Side-chain changes in a nanobody designed against a Sporosarcina SRPBCC domain-containing protein

Target sequence: MKTNSKSILIKKDLETVWNAIANDEVFSIWYAPGSKWNIPIFKAGEQATFTLMPSSYNDLKKEESMTMKFTIKEVVQNQKISYYWDSNQILFSIELSSEPDGTRVEFNQEGFAYSLANLNAYLENQELPYS

Starting nanobody (VHH) sequence: QVQLVESGGGLVQPGGSLRLSCAASGFTISDYLMGWYRQAPGKQRELVARFWIDTTPYYADSVKGRFTISGDNAKNTVYLQMNSLKPEDTAVYYCNALEISLTPFERGPRYWGQGTQVTVSS

Here is the predicted structure of the unmutated complex.
Amino acid sequence: MKTNSKSILIKKDLETVWNAIANDEVFSIWYAPGSKWNIPIFKAGEQATFTLMPSSYNDLKKEESMTMKFTIKEVVQNQKISYYWDSNQILFSIELSSEPDGTRVEFNQEGFAYSLANLNAYLENQELPYS
Amino acid sequence: QVQLVESGGGLVQPGGSLRLSCAASGFTISDYLMGWYRQAPGKQRELVARFWIDTTPYYADSVKGRFTISGDNAKNTVYLQMNSLKPEDTAVYYCNALEISLTPFERGPRYWGQGTQVTVSS
């Protein structure tokens, strides 16, 4: 069982943290290593897809994958991205805010503690703790 | 409330065919990893076939080429077409739905139907 958390404080400036989110290749690295976001255009109304691949954290067989489709709702430079799952309209968002010691990254819901730890490790040029 | 109701089991001779149905309610099957498992007496429940809608399904080696999983989104129903049945296919067949967690390091819950008996006997 994992502690659920929806935010982390990263000792980097807003723009550095934002650049690791607003790039689908980098987003893929920390969000769920081995799985892939495809977000050709970071702009409201554009399509995004996430393809979950087999990993030690799921029971997918090696030939299985799951592609989920999303629509970007809002992108505010250095501040926010939000997107909803097309099939059921569940909204996800990631917001950045400045704090004295860095940038707070917050998902709008719990369950992203491992992804957030990976983001911090990525930005510190360290081995990802959860892959 | 999530429910899965299997039907279509029965007694059939070797070489015969059956089509199992799994009617789902309380959720949309395209949002779940849908599958069929089976359990023969004294054995562990095993995965037979599983798919994410519109992707290539997974099949256990023992059933490849003989069984086909499919879905009908309009009826919210998943099927297992079983052809060329063998005595070793005798088992209770269970429909299963794995709720997809959009948090990639967590699994959603699994839901099971009540099962439907398939008996392949001369």

The site combined an aromatic patch, including target Tyr31, Phe70, Trp85, Phe92 and Phe112, with a charged loop bearing Asp59, Lys61 and Glu64 and leading to Met66. The binder's CDR3 loop met the patch, and its CDR2 met the charged loop. Numbering runs sequentially along each chain, not by an antibody scheme. All structures and binding effects came from computation rather than experiment.

Round 1 applied p.Asp31Thr/p.Phe105Tyr/p.Arg107Glu to the starting design. Binder Asp31 had touched target Trp85 and hydrogen-bonded to Ser87, Phe105 had nestled among target Ala32, Tyr57, Tyr114, Ser115 and Tyr130, and Arg107 had met target Asn58. Predicted binding stayed about level, so the starting design remained the current lead. Tyr105 gained hydrogen bonds to target Asn118 and Tyr130, while Thr31 lost its own. Glu107 bonded to the target Asp59 backbone but brought like charges together. Gains and losses may have cancelled.

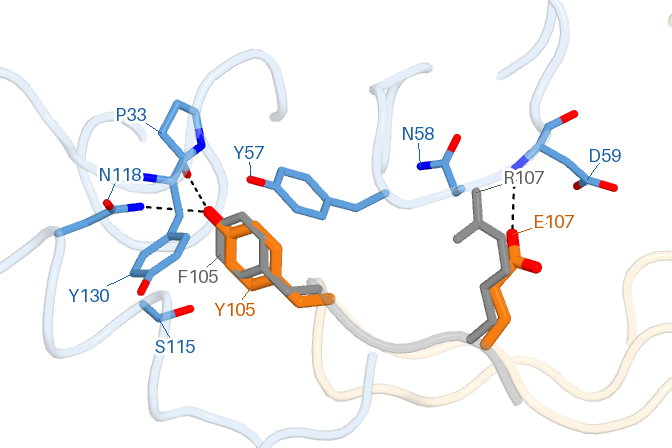
Changes p.Phe105Tyr/p.Arg107Glu near target Asp59, Asn118 and Tyr130, with old side chains gray, new ones orange and target residues blue. Throughout, dashed lines are the polar contacts of just the one model drawn; the discussion ignores those that don't recur across predictions.

Round 2, p.Leu33Arg, replaced a CDR1 leucine resting against target Met66. The variant's modelled engagement faded. Arg33 formed a salt bridge with target Asp59 but left Met66, and binder Tyr58 lost target Glu63. In this setting, the bridge apparently did not repay the lost packing.

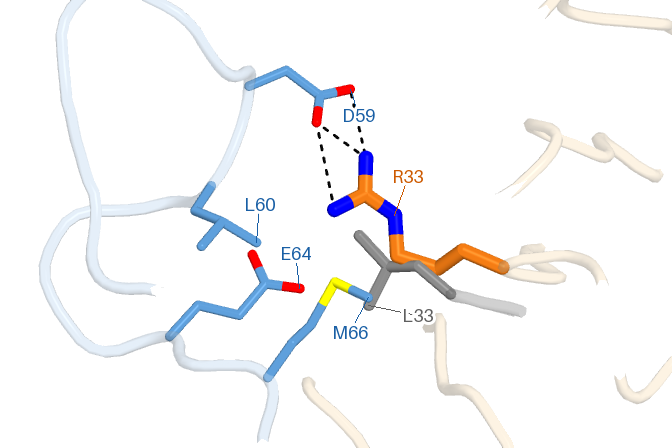
Change p.Leu33Arg near target Asp59 and Met66.

Round 3 tested p.Asp31Leu/p.Arg50His/p.Leu102Thr. Binder Arg50 had formed salt bridges with target Asp59 and Glu64, and Leu102 had lain against target Phe70, Trp85 and Phe92. The variant was predicted to engage far less strongly than the current lead. His50 made no salt bridge, Thr102 lost target Phe70 and Trp85, and Leu31 touched only target Asn88. Lost charge pairing and nonpolar contact probably both contributed.

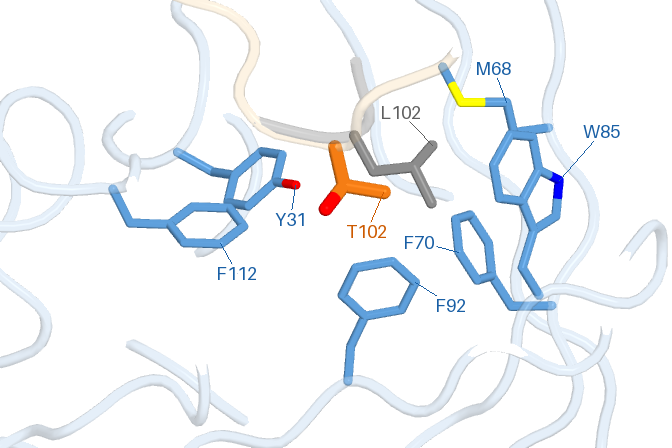
Change p.Leu102Thr near target Phe70, Trp85 and Phe92.

Round 4, p.Pro104Arg, altered a CDR3 proline tucked against target Tyr31, Ala32 and Phe112. With arginine in place, computed engagement was far worse. No reliable binding geometry emerged, perhaps because a long, charged side chain could not fit this nonpolar niche.

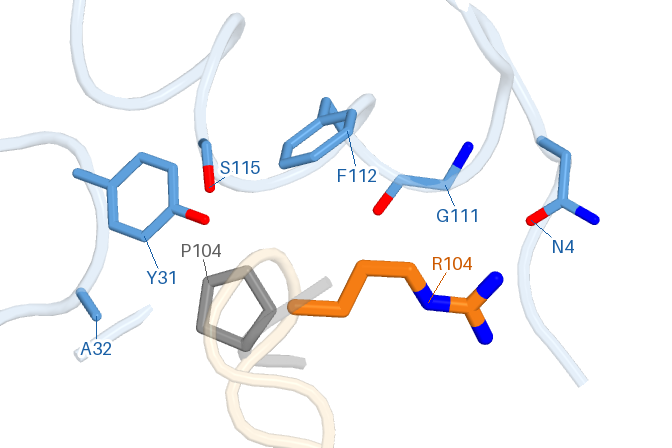
Change p.Pro104Arg overlaid on the earlier pose, near target Tyr31, Ala32 and Phe112.

Round 5 introduced p.Arg50Phe/p.Leu102Ile/p.Glu106Ile, revisiting the binder's salt-bridging arginine and patch-facing leucine; Glu106 had only grazed target Asn4 and Gly111. This was a large predicted downgrade. Phe50 met target Glu64 and Ser65 without pairing charges, and Ile102 lost target Phe70 and its backbone hydrogen bond to Tyr31. These losses likely outweighed new contacts from binder Tyr37 and Leu98.

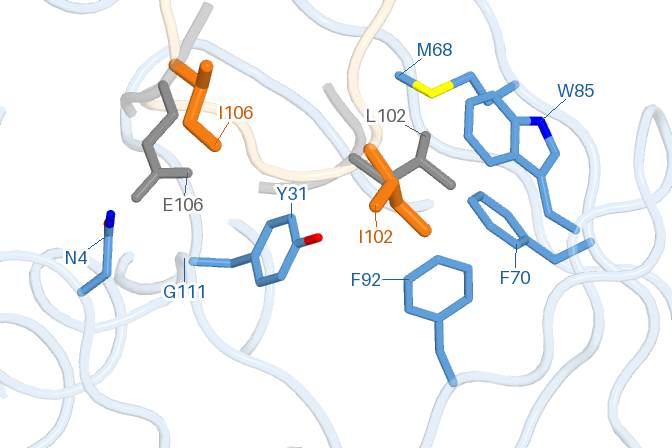
Changes p.Leu102Ile/p.Glu106Ile near target Tyr31, Phe70 and Gly111.

Round 6 combined p.Leu33Phe/p.Trp52Glu/p.Leu102Ala. Binder Trp52, like Leu33, had touched target Met66, and it had hydrogen-bonded to the target Thr67 backbone. The variant was predicted to bind far less strongly. Its placement was too uncertain to assign contacts, though removing nonpolar bulk at binder positions 52 and 102 was a plausible cause.

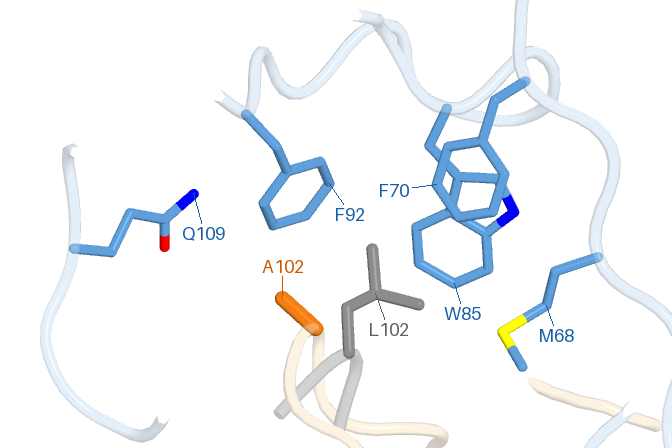
Change p.Leu102Ala near target Phe70, Trp85 and Phe92.

Round 7 tested p.Trp52Phe/p.Ile100Val/p.Arg110Glu. Binder Trp52 and Ile100 had shared target Met66, and Arg110 had paired with target Asp59. Computed binding held roughly steady, and the changes were not kept. Glu110 made no lasting contact, but Phe52 lay against target Met66 and Thr67, and Val100 reached target Met66, Met68 and Trp85. Either this packing compensated or the salt bridge mattered little.

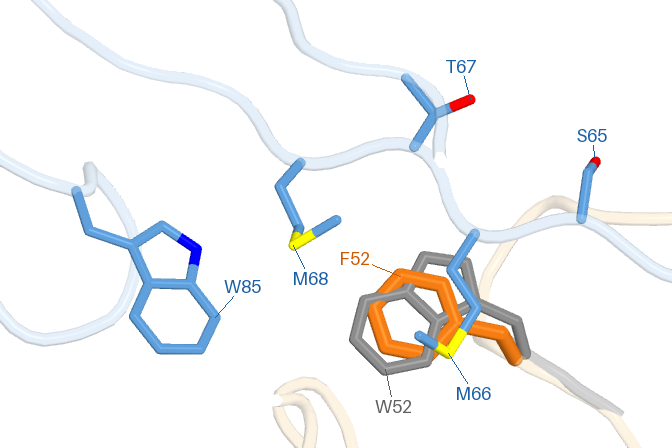
Change p.Trp52Phe near target Met66 and Thr67.

Round 8, p.Leu102Trp/p.Pro104Val/p.Phe105Tyr, altered CDR3 residues seated among the target's aromatic rings. Predicted engagement weakened. Trp102 exchanged target Phe70 for Phe112, Val104 exchanged target Phe112 for Phe50 and Leu52, and Tyr105 repeated its round 1 contacts. Since that round was neutral, positions 102 and 104 were the likelier causes.

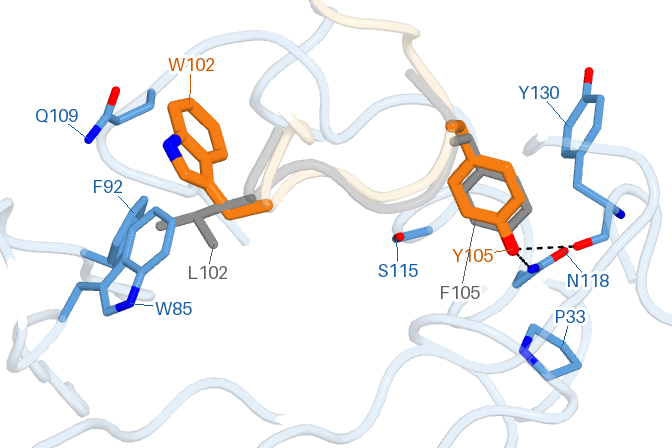
Changes p.Leu102Trp/p.Phe105Tyr near target Trp85, Phe92, Asn118 and Tyr130.

Round 9 introduced p.Arg50Glu/p.Leu98Ile/p.Arg107Thr opposite the charged loop, where binder Arg50 had bridged target Asp59 and Glu64, Leu98 had brushed Asp59, and Arg107 had met Asn58. The modelled variant engaged far less strongly than the current lead. Ile98 and Thr107 made only glancing contact, while Glu50 sat near target Glu64, probably turning attraction into repulsion. A new bridge from binder Arg110 to Glu64 evidently did not compensate.

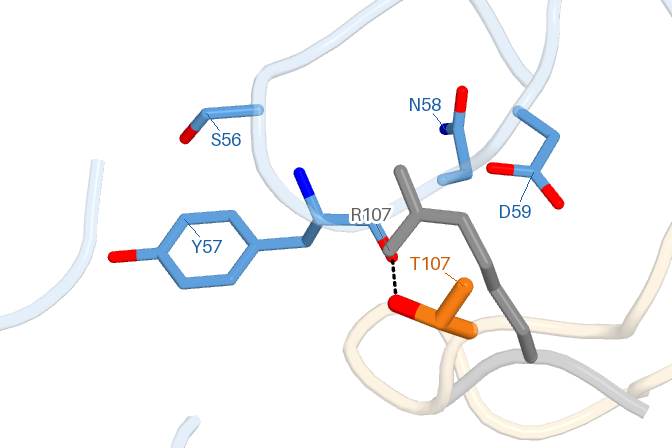
Change p.Arg107Thr near target Tyr57, Asn58 and Asp59.

Round 10, p.Arg50Tyr/p.Phe105Asn/p.Glu106Asp, replaced the same arginine, the phenylalanine amid the target's tyrosines, and a peripheral glutamate. With these in place, predicted engagement was far worse. Tyr50 hydrogen-bonded to the target Ser65 backbone but lacked salt bridges, Asn105 retained only target Tyr114, and Asp106 stayed peripheral. Either loss could have explained the drop.

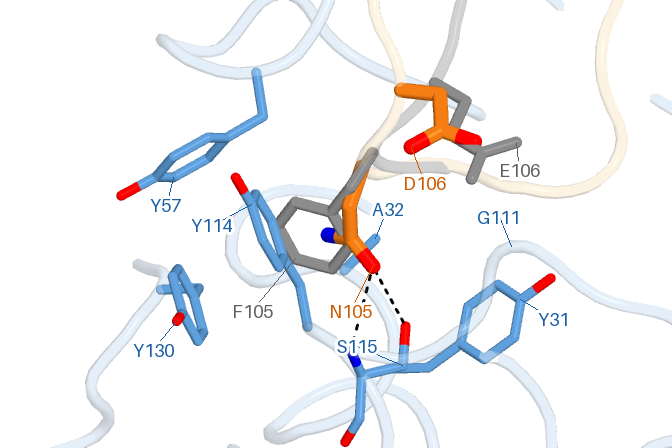
Changes p.Phe105Asn/p.Glu106Asp near target Tyr57, Tyr114 and Tyr130.

Round 11, p.Tyr58Lys, removed a CDR2 ring lying across target Lys61, Glu63 and Glu64. It amounted to a large downgrade in computed binding. Lys58 merely skimmed target Glu63, and binder Trp52 lost its hydrogen bond to target Thr67. Despite the nearby acids, a broad ring seemed more useful here than a flexible positive charge.

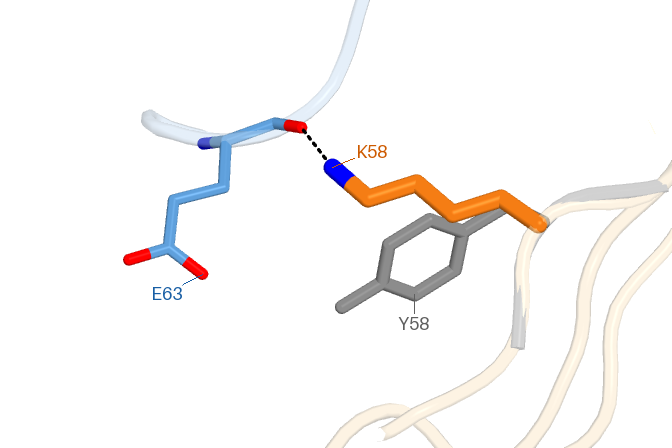
Change p.Tyr58Lys near target Glu63, with the old binder overlaid on the new pose.

Round 12, p.Pro104Gly, returned to the proline beside target Tyr31, Ala32 and Phe112. The variant was predicted to bind less strongly. Gly104 made only faint contacts and the binder shifted, losing hydrogen bonds to target Ser87 and Thr67. Proline probably both filled the niche and stiffened the loop, which glycine could not do.

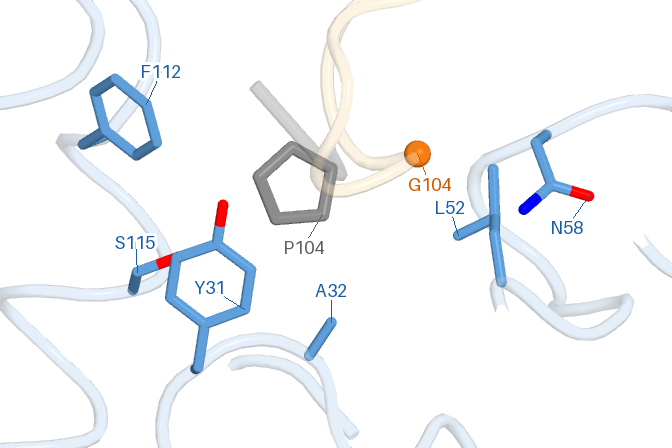
Change p.Pro104Gly near target Tyr31, Ala32, Leu52 and Phe112.

Round 13 tested p.Phe105Leu, replacing the ring among target Tyr57, Tyr114 and Tyr130. Predicted binding fell sharply. Leu105 kept target Ala32, Tyr57 and Tyr114 but missed Ser115 and Tyr130, suggesting that hydrophobicity was insufficient without an aromatic ring's reach and flat face.

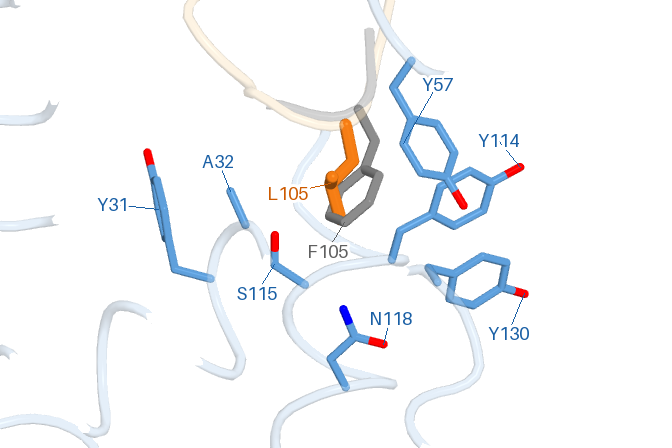
Change p.Phe105Leu near target Tyr57, Tyr114, Ser115 and Tyr130.

Round 14, p.Thr103Asp, altered a CDR3 threonine touching target Gly111 and Phe112. Modelled engagement intensified, and this variant became the current lead. Asp103 stayed against target Phe112 and hydrogen-bonded to its backbone, while binder Leu102 also reached Phe112. A carboxylate readily accepts hydrogen bonds from backbone amides, which plausibly explained the gain.

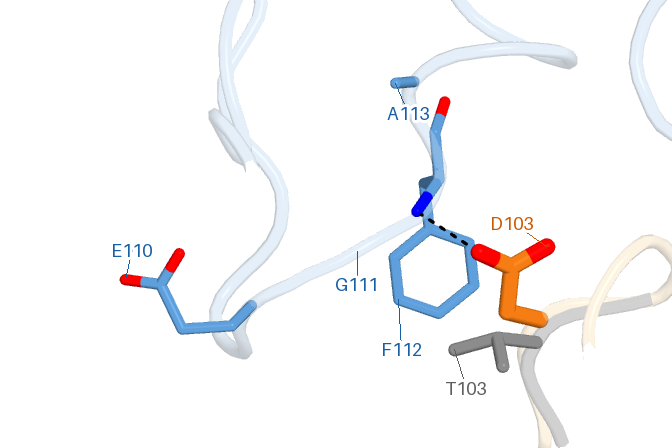
Change p.Thr103Asp near target Gly111 and Phe112.

Round 15 added p.Asp31Ile/p.Leu102Val/p.Pro104Ile. In the current lead, Asp31 hydrogen-bonded to target Ser87 and Asn88, while Leu102 and Pro104 covered the aromatic patch. The variant was computed to engage far less strongly. Ile31 lost those bonds, Val102 withdrew from target Phe70, Trp85 and Phe92, and Ile104 left target Phe112. Binder Asp103 also lost its hydrogen bond, suggesting a poorly seated CDR3.

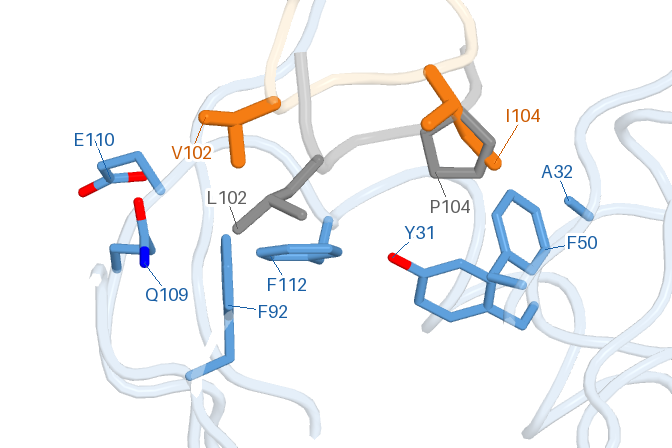
Changes p.Leu102Val/p.Pro104Ile near target Tyr31, Gln109 and Phe112.

Round 16 tried p.Asp31Thr/p.Thr55Ser/p.Leu102Pro. Binder Asp31 and Leu102 began with those same contacts, and Thr55 had scarcely reached target Ser65. With these changes, predicted engagement was better, and all were carried forward. Pro102 preserved contact with target Phe70, Trp85 and Phe92 and the backbone hydrogen bond to Tyr31. Thr31 lay against target Trp85, Ser87 and Asn88, while Ser55 remained marginal. Proline may have preorganized the loop, but its contribution was not isolated.

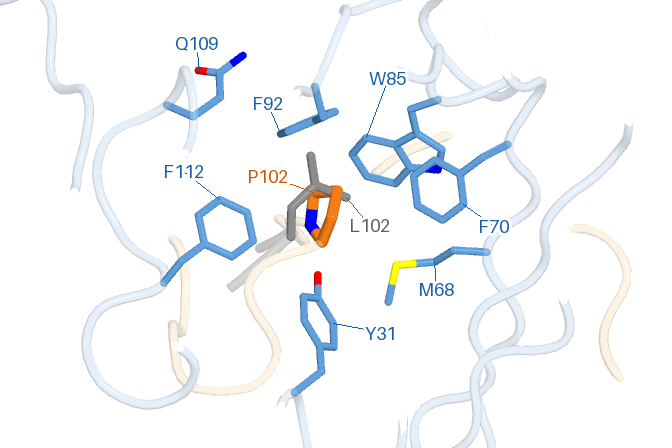
Change p.Leu102Pro near target Tyr31, Phe70, Trp85 and Phe92.

Round 17 introduced p.Ser30Gly/p.Leu33Arg/p.Thr56Ser. Binder Ser30 had grazed target Ser87, Leu33 had touched target Met66, and Thr56 had no stable partner. The set was a predicted upgrade and was kept. The Gly30 backbone hydrogen-bonded to target Ser87, and Ser56 remained unengaged. Arg33 bridged to target Asp59 while retaining Met66, unlike in round 2. Its altered surroundings may have allowed both contacts, although the gain could not be assigned to any single change.

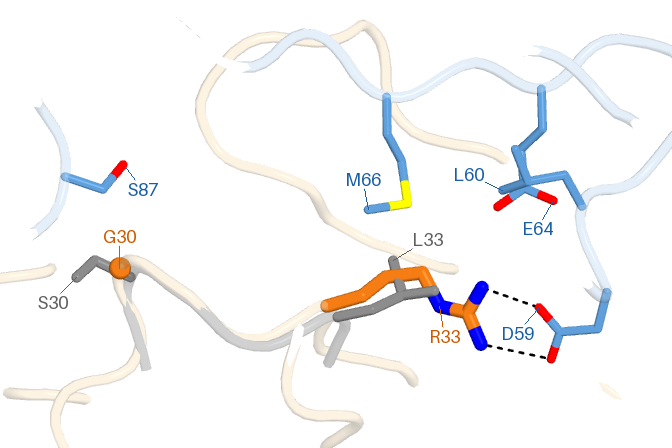
Changes p.Ser30Gly/p.Leu33Arg near target Asp59, Met66 and Ser87.

The best design overall carried p.Ser30Gly/p.Asp31Thr/p.Leu33Arg/p.Thr55Ser/p.Thr56Ser/p.Leu102Pro/p.Thr103Asp. It was predicted to bind far better than the starting nanobody, through a confidently modelled interface.

Final sequence: QVQLVESGGGLVQPGGSLRLSCAASGFTIGTYRMGWYRQAPGKQRELVARFWIDSSPYYADSVKGRFTISGDNAKNTVYLQMNSLKPEDTAVYYCNALEISPDPFERGPRYWGQGTQVTVSS

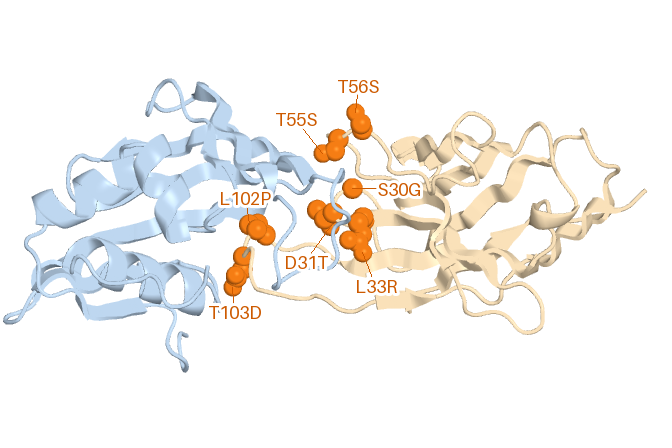
The final complex, with the target pale blue, the binder pale orange and side chains differing from the start as orange spheres.

On the aromatic patch, the predictions favored a closely fitting CDR3. That meant proline or leucine at binder position 102 to reach target Phe70, aspartate at 103 for the target Phe112 backbone, proline at 104, and an aromatic ring at 105 extending to target Tyr130. Arginine or glycine at 104 and leucine at 105 were each disfavored. Other residues tried at 102 appeared only in weaker designs, though always with accompanying changes.

At the charged loop, the predictions favored binder Arg50 against target Asp59 and Glu64, since every combination removing it fared far worse, and tyrosine over lysine at 58. They also favored keeping target Met66 covered, with an aromatic residue at binder position 52 and an aliphatic one at 100. Binder Gly30 and Thr31 beside target Ser87 belonged to favored combinations, as did Arg33, but only where its salt bridge came without sacrificing contact with target Met66.